Our target is ClpS, the adapter protein of the ATP-dependent Clp protease, from Rhodobacterales: MSETTVPPKVQTAPETKVRPERPHLYKVILLNDDYTPREFVVTVLMGIFRMTEAEALGVMLTAHRRGACVVAVFTREVAEMKAQQGTEAGQRKGYPLAFTTERED

Our starting binder is this nanobody: QVQLQESGGGLVQAGGSLRLSCAASGSISNALELGWYRQAPGKEREFVAGILLIGTTNYADSVKGRFTISRDNAKNTVYLQMNSLKPEDTAVYYCAVDPLGGLSDPGGPGSGSTYWGQGTQVTVSS

Predicted complex (target, then binder):
Amino acid sequence: MSETTVPPKVQTAPETKVRPERPHLYKVILLNDDYTPREFVVTVLMGIFRMTEAEALGVMLTAHRRGACVVAVFTREVAEMKAQQGTEAGQRKGYPLAFTTERED
Amino acid sequence: QVQLQESGGGLVQAGGSLRLSCAASGSISNALELGWYRQAPGKEREFVAGILLIGTTNYADSVKGRFTISRDNAKNTVYLQMNSLKPEDTAVYYCAVDPLGGLSDPGGPGSGSTYWGQGTQVTVSS
Repeated sequence: MSETTVPPKVQTAPETKVRPERPHLYKVILLNDDYTPREFVVTVLMGIFRMTEAEALGVMLTAHRRGACVVAVFTREVAEMKAQQGTEAGQRKGYPLAFTTERED
Repeated sequence: QVQLQESGGGLVQAGGSLRLSCAASGSISNALELGWYRQAPGKEREFVAGILLIGTTNYADSVKGRFTISRDNAKNTVYLQMNSLKPEDTAVYYCAVDPLGGLSDPGGPGSGSTYWGQGTQVTVSS
């Protein structure tokens, strides 16, 4: 079987067709910026996204190197809430810290 | 809901020291910032000190070098060590928890996200 036909990550009964009523999952993505202090990025990843310090450092460094890093995957409503919480935490400190969401397929 | 209980206030002579403690109940283990505000008679409540989850601290200019904030995440407790106390430090001190880290914002924390303690009186006599 081709790897290019992997179905969405949903918990469905085995059927011959995918039913559109199943929720899609959404990535939360950390965008790199040059102004938010490293310690604060790590704090947000640990507190809001429940990462260990090592995991948070890895994500932060990946975002720095690649411009962005996937942080987590949730249902749409949770992903949007978590992205907003992370971005708002930055806004309250005056940092351009940004988290976005993107549908996972 | 989170409940916060301050302790350690009291009367102390100028130049003395006090250590405030604030124990939290409920789910604050991942709160981004814990901290202290104070309110002196006739004044607005003001930020004193904050500590981020990872341990980074911030202080009001009036207390830098004299006060030290720390947190014990395992005990859900934040501390304020107050040294070289002055009469102008006389105030009710409030413990605060902000899940989104807004305690040190100059405009003050957002009212919907911040949890406040009952306050403990600190009185510094000359």

The site is an almost entirely helical surface of the target. One stretch, from E39 to I48, is largely uncharged, and the loop residue R50 and the helical E53 lie just beyond it. Another, from Q85 to K93, is more polar and ends in the positively charged R92 and K93. Every structure and binding outcome we will discuss is computed by a model, not measured. Numbering is sequential along each chain and follows no antibody scheme.

The nanobody begins with all three of its binding loops on this surface. In CDR1, N30 rests against the target's G47 and R50, L32 lies across T43, V44, G47 and I48, and E33 forms a salt bridge with K93. In CDR2, L53 meets the target's M46 and I54 meets V42. In CDR3, L100 leans on the target's E88 and R92, D98 forms a salt bridge with R92, and S113 hydrogen-bonds to the same arginine. The binder's S104 and the backbone of its G101 hydrogen-bond to K93.

In each round, a script mutates the best design so far, which we will call the current lead, and we compare the variant with that lead. Mutations are always in the nanobody.

Let's begin in CDR3 with L103F. If we apply it, predicted binding goes down. The leucine has no lasting contact with the target, and with phenylalanine there the model cannot place the nanobody with confidence. When that happens, we have no trustworthy new contacts to read and can reason only from the old ones. Here they don't explain the loss, so we simply keep the starting design.

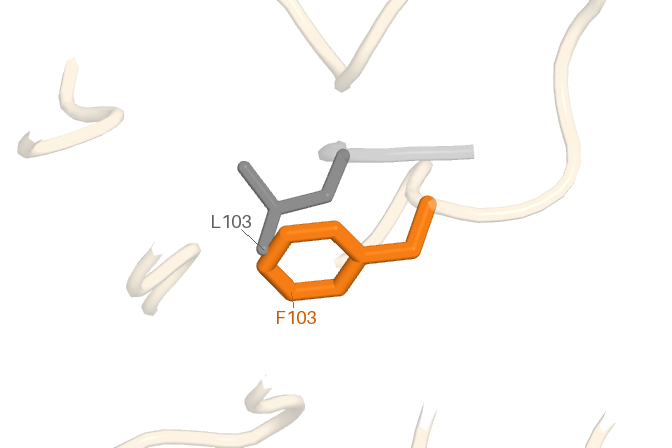
L103F, with no target residue near enough to draw; in these close-ups the old side chain is gray, the new one orange and the target's residues blue. In every panel, a dashed line is a polar contact in that particular model; the text follows the consensus of the predictions, so the two can differ.

Next comes L32F in CDR1, and the computed verdict is strongly destabilizing for binding. L32 sits against the target's T43, V44, G47 and I48. A glycine in a helix leaves a shallow hollow that a neighboring side chain can fill, and leucine may fit this one closely. Phenylalanine is also hydrophobic, but its broad, rigid ring probably needs more room. No reliable pose emerges, and the leucine stays.

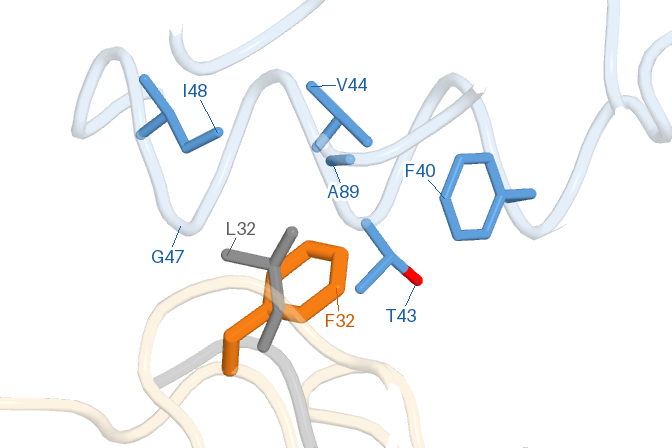
L32F, with the target's F40, T43, V44, G47, I48 and A89.

Now we take two mutations together, L53V in CDR2 and S104M in CDR3. Against this target, they make for a worse predicted binder. The binder's L53 touches M46, and its S104 hydrogen-bonds to K93. Valine has a shorter reach than leucine, while methionine lacks serine's hydroxyl, so either contact could suffer. The variant's placement is uncertain, and we cannot divide the blame. Both mutations are dropped.

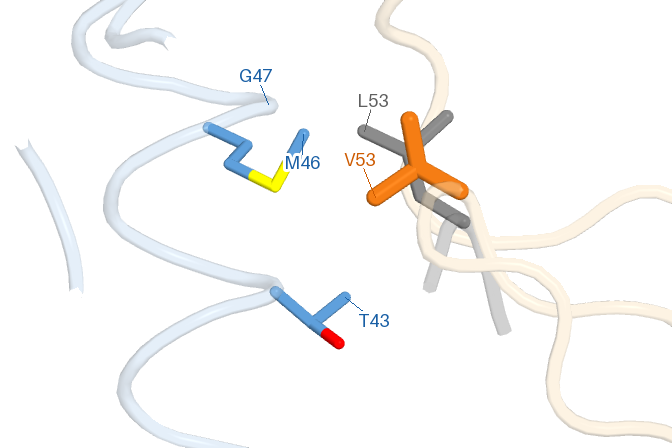
L53V, with the target's T43, M46 and G47.

Should we adopt D98E and S113E, both in CDR3, the target is expected to be held more weakly. Both original residues engage the target's R92, D98 through a salt bridge and S113 through a hydrogen bond. On paper, two glutamates suit an arginine, yet the model finds no convincing arrangement. Perhaps the longer side chains overshoot their partner, or the two negative charges repel each other. The current lead is unchanged.

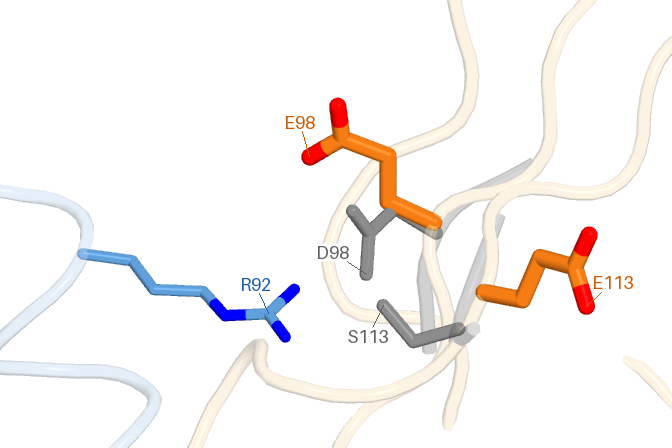
D98E and S113E near the target's R92, with the variant laid onto the earlier design's pose.

The next round pairs L53Y in CDR2 with G102D in CDR3. With these applied, modelled binding falls. Tyrosine puts a large ring where leucine meets the target's M46. Aspartate adds a charged side chain where glycine only grazes R92. Either could disturb the fit, but without a dependable structure we cannot say which does, and neither is kept.

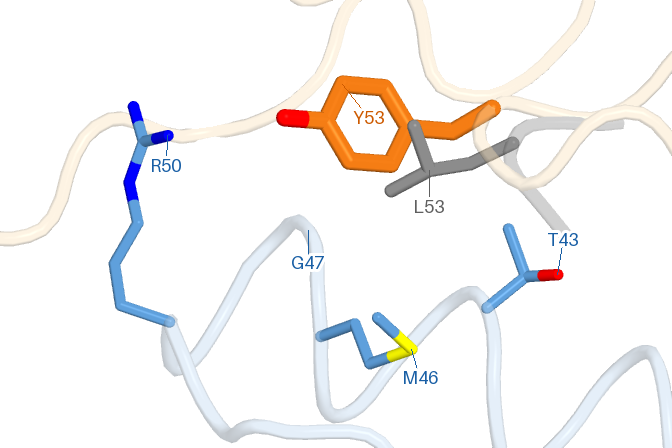
L53Y, with the target's T43, M46, G47 and R50.

Now consider S113T alone, in CDR3. The predicted verdict is strongly stabilizing for binding. Threonine retains the hydroxyl, and with it the hydrogen bond that serine makes to the target's R92. Elsewhere in the loop, the backbone of G101 gains a hydrogen bond to that same arginine. Threonine's extra methyl group limits how the residue can turn, so a reasonable inference is that it steadies CDR3 around R92 while preserving the existing bond. This variant becomes the current lead, and T113 is carried forward.

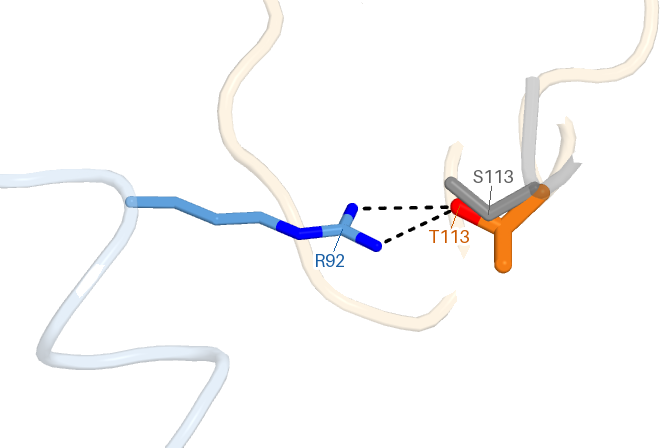
S113T, with the target's R92.

On that background, D105W in CDR3 makes for a worse binder in the prediction. The aspartate only brushes the target's R92, whereas the tryptophan lies against K93 and hydrogen-bonds to its backbone. Looking at this position alone, you might call that progress. But the bond from the binder's G101 backbone to R92 disappears. The bulky ring seems to make its own contacts at the expense of the loop's hold on the arginine, so we leave it behind.

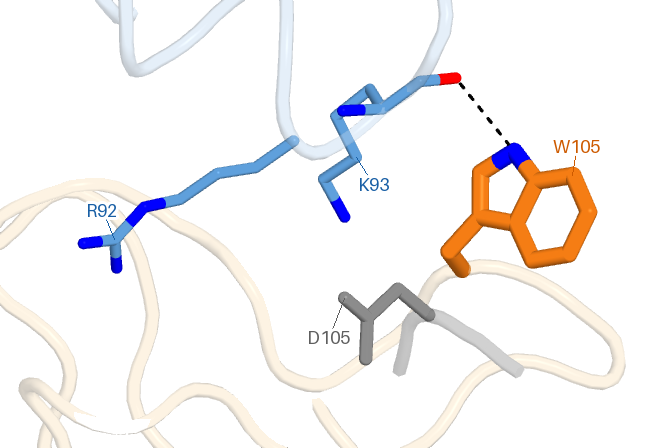
D105W, with the target's R92 and K93.

Should we bring in D98Q and D105Y together, the computed hold on the target becomes far weaker. Glutamine can form hydrogen bonds, but it has no charge to sustain D98's salt bridge with the target's R92. Tyrosine again puts an aromatic ring at position 105, where aspartate has only a glancing contact. The model cannot settle on a pose. The lost charge and the added bulk are both plausible causes, and we discard the pair.

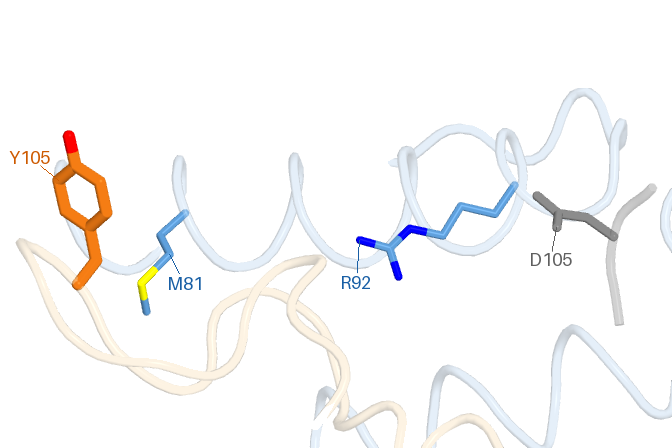
D105Y near the target's M81 and R92, with the variant laid onto the earlier design's pose.

We return to CDR2 for L53M. If this mutation is made by itself, predicted binding drops steeply. Methionine is usually a mild substitute for leucine, being similar in size and also hydrophobic. It is unbranched and more flexible, though, and the variant has no credible placement on the target. The contact with the target's M46 may depend on leucine's particular shape. We keep L53.

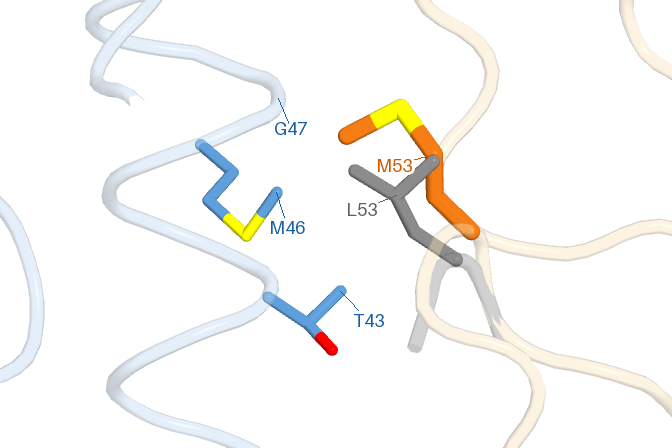
L53M, with the target's T43, M46 and G47.

Our next mutation is G102E in CDR3, and the model's verdict is heavily destabilizing for binding. In the current lead, this glycine lightly touches the target's R92 and K93, so a negative charge might seem welcome. Yet the predicted complex becomes unreliable. Glycine takes up very little room and allows backbone angles that other residues resist, and either property could matter more here than charge. The glycine remains.

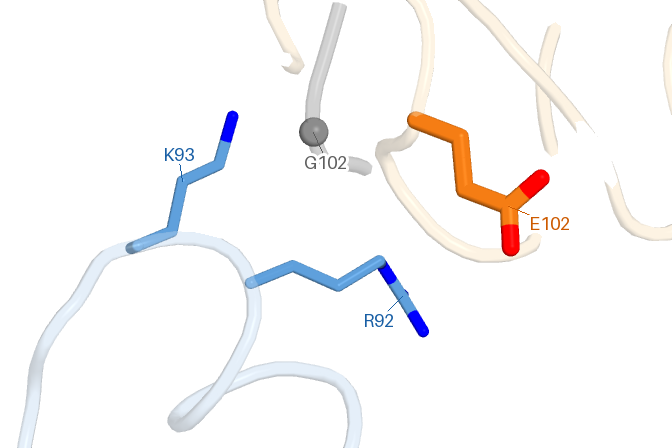
G102E, with the target's R92 and K93.

Back in CDR1, L32N makes for a much worse predicted binder. Asparagine is branched much as leucine is, but it ends in a polar amide. Pressed against the target's T43, V44, G47 and I48, that amide would probably give up water without finding good hydrogen-bond partners. No trustworthy pose results, and we retain L32. Taken with the phenylalanine round, this suggests that the patch cares about both shape and hydrophobicity.

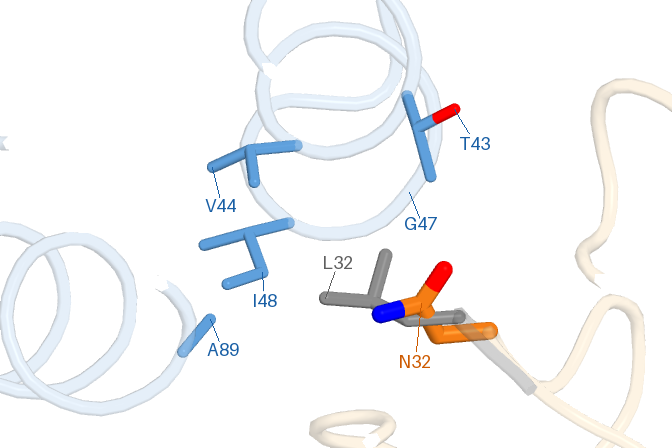
L32N near the target's T43, V44, G47, I48 and A89, with the variant laid onto the earlier design's pose.

Should G102N be adopted in CDR3, the target is predicted to be held far more weakly. Asparagine is neutral, smaller than glutamate and fairly tolerant of the backbone shapes that glycine takes. Even so, the light contact with the target's R92 and K93 gives way to an uncertain pose. Charge alone therefore seems unlikely to explain the glutamate result. The current lead stands.

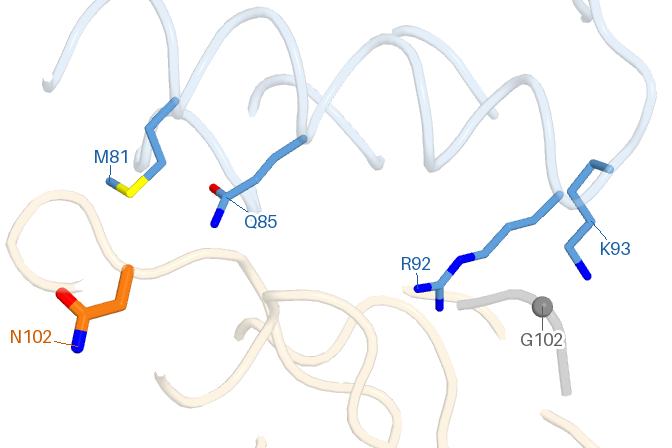
G102N near the target's M81, Q85, R92 and K93, with the variant laid onto the earlier design's pose.

Now we combine L32I in CDR1 with L52F in CDR2. If both go in, expected binding falls sharply. Isoleucine moves the branch point closer to the backbone, which could spoil the fit over the target's T43, V44, G47 and I48. The binder's L52 only skims F40 and K93, and a ring there could crowd the interface. With no well-defined complex and two mutations at once, we cannot single out either. Both leucines stay.

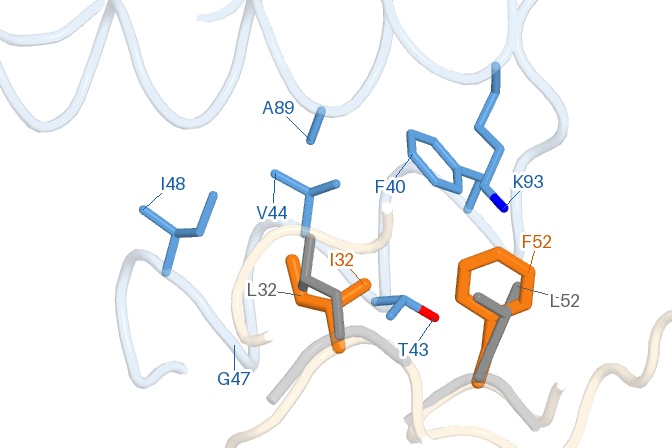
L32I and L52F, with the target's F40, T43, V44, G47, I48, A89 and K93.

We move along CDR3 to G110H, where the computed verdict is stabilizing for binding. This glycine has no persistent contact with the target, while the histidine reaches R92 and rests against it. A flat imidazole ring can lie well against an arginine side chain, and it appears to add that contact with no reported loss elsewhere. H110 joins T113 in the new current lead.

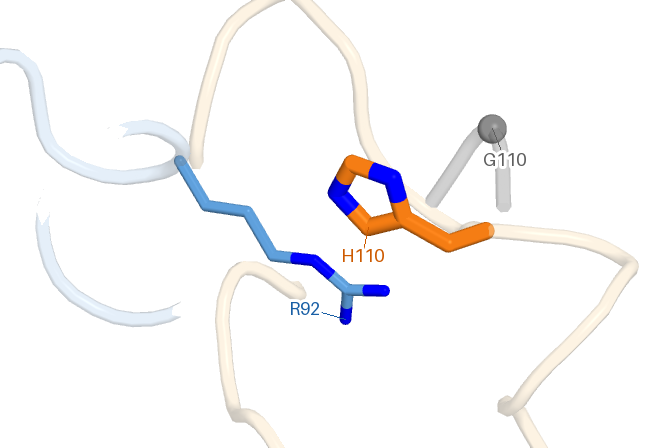
G110H, with the target's R92.

Against the target, G102F makes for a far poorer binder by prediction. A ring beside the target's R92 has just helped at position 110, but here, in place of the glycine that grazes R92 and K93, it leaves the model unable to position the nanobody reliably. Acidic, neutral polar and aromatic replacements have now each lost badly on their own. The likeliest reading is that this position needs glycine's small size or backbone freedom, and so G102 is kept.

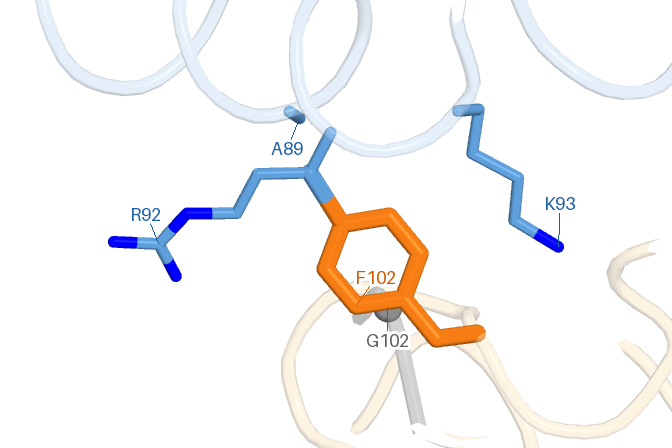
G102F, with the target's A89, R92 and K93.

Should we adopt the neighboring CDR3 mutations S104G and D105S, the modelled grip on the target tightens. By now S104 makes only marginal contact with the target's K93, and the glycine replacing it makes no steady contact. At position 105, an aspartate that merely brushes R92 becomes a serine that hydrogen-bonds to the arginine's backbone. The backbone of the binder's L103 also gains a hydrogen bond to K93. Glycine may let the loop bend into place while the small serine reaches the target's main chain, but neither mutation is tested alone, so they share the credit. Both enter the current lead.

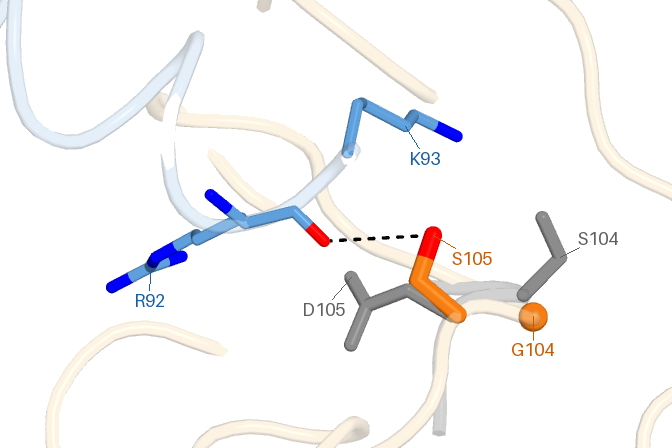
S104G and D105S, with the target's R92 and K93.

Then we try L53G in CDR2. If it is applied, predicted binding goes down a long way. Glycine removes the side chain that lies against the target's M46 and may also loosen the loop, and no convincing pose remains. Together with the methionine result, this suggests that the position needs a hydrophobic side chain of a particular shape. The mutation is not kept.

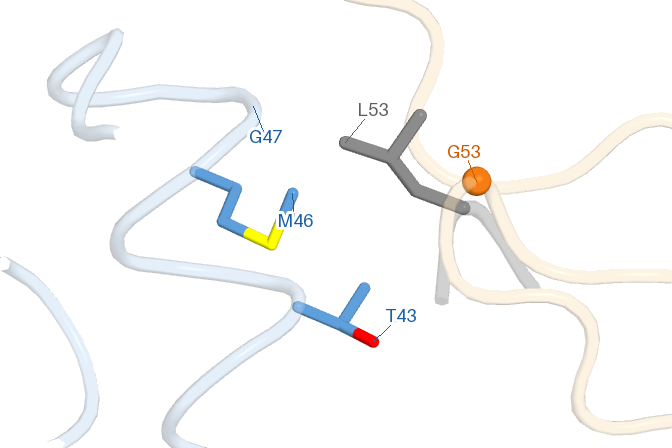
L53G near the target's T43, M46 and G47, with the variant laid onto the earlier design's pose.

That leaves our best design, which carries S104G, D105S, G110H and S113T, all in CDR3. It is predicted to bind far better than the starting nanobody, and its interface is modelled with confidence. Here is its sequence: QVQLQESGGGLVQAGGSLRLSCAASGSISNALELGWYRQAPGKEREFVAGILLIGTTNYADSVKGRFTISRDNAKNTVYLQMNSLKPEDTAVYYCAVDPLGGLGSPGGPHSGTTYWGQGTQVTVSS

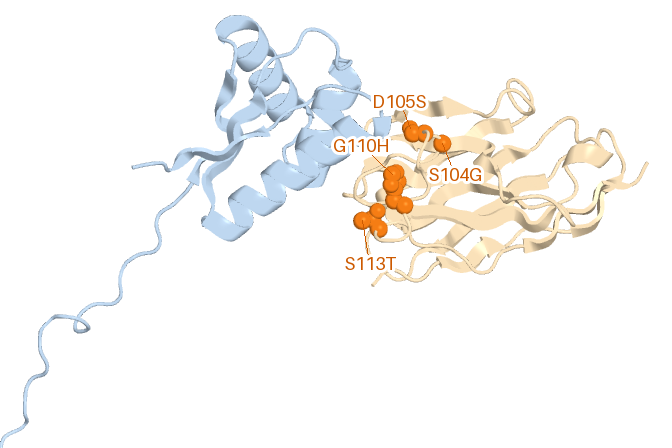
The whole final complex, with the target in pale blue, the binder in pale orange and the side chains that differ from the start as orange spheres.

So what does ClpS want from a binder? On the largely uncharged helix, the predictions favor keeping the hydrophobic fit: the binder's L32 over T43, V44, G47 and I48, and its L53 against M46. Alongside them, I54 meets V42, N30 meets G47, and L100 lies against I48, Q85 and R92, although none of these binder positions is mutated here.

Around the target's R92, the predictions favor a close-fitting CDR3, with an aspartate at 98 for the salt bridge, a threonine at 113 for a hydrogen bond and a histidine at 110 for packing. They also favor glycine at 104 together with serine at 105, which bonds to the arginine's backbone. The binder's own backbone contributes, reaching R92 from G101 and K93 from L103, while E33 keeps its salt bridge with K93.

The predictions argue against replacing the binder's L32 or L53, even with other hydrophobic residues, against giving position 102 a side chain, and against bulky rings at 103 or 105. No variant that adds an acidic residue near R92 improves on its lead. What the model favors at this site is short polar side chains and a well-placed histidine that leave the loop's backbone free to bond with the target.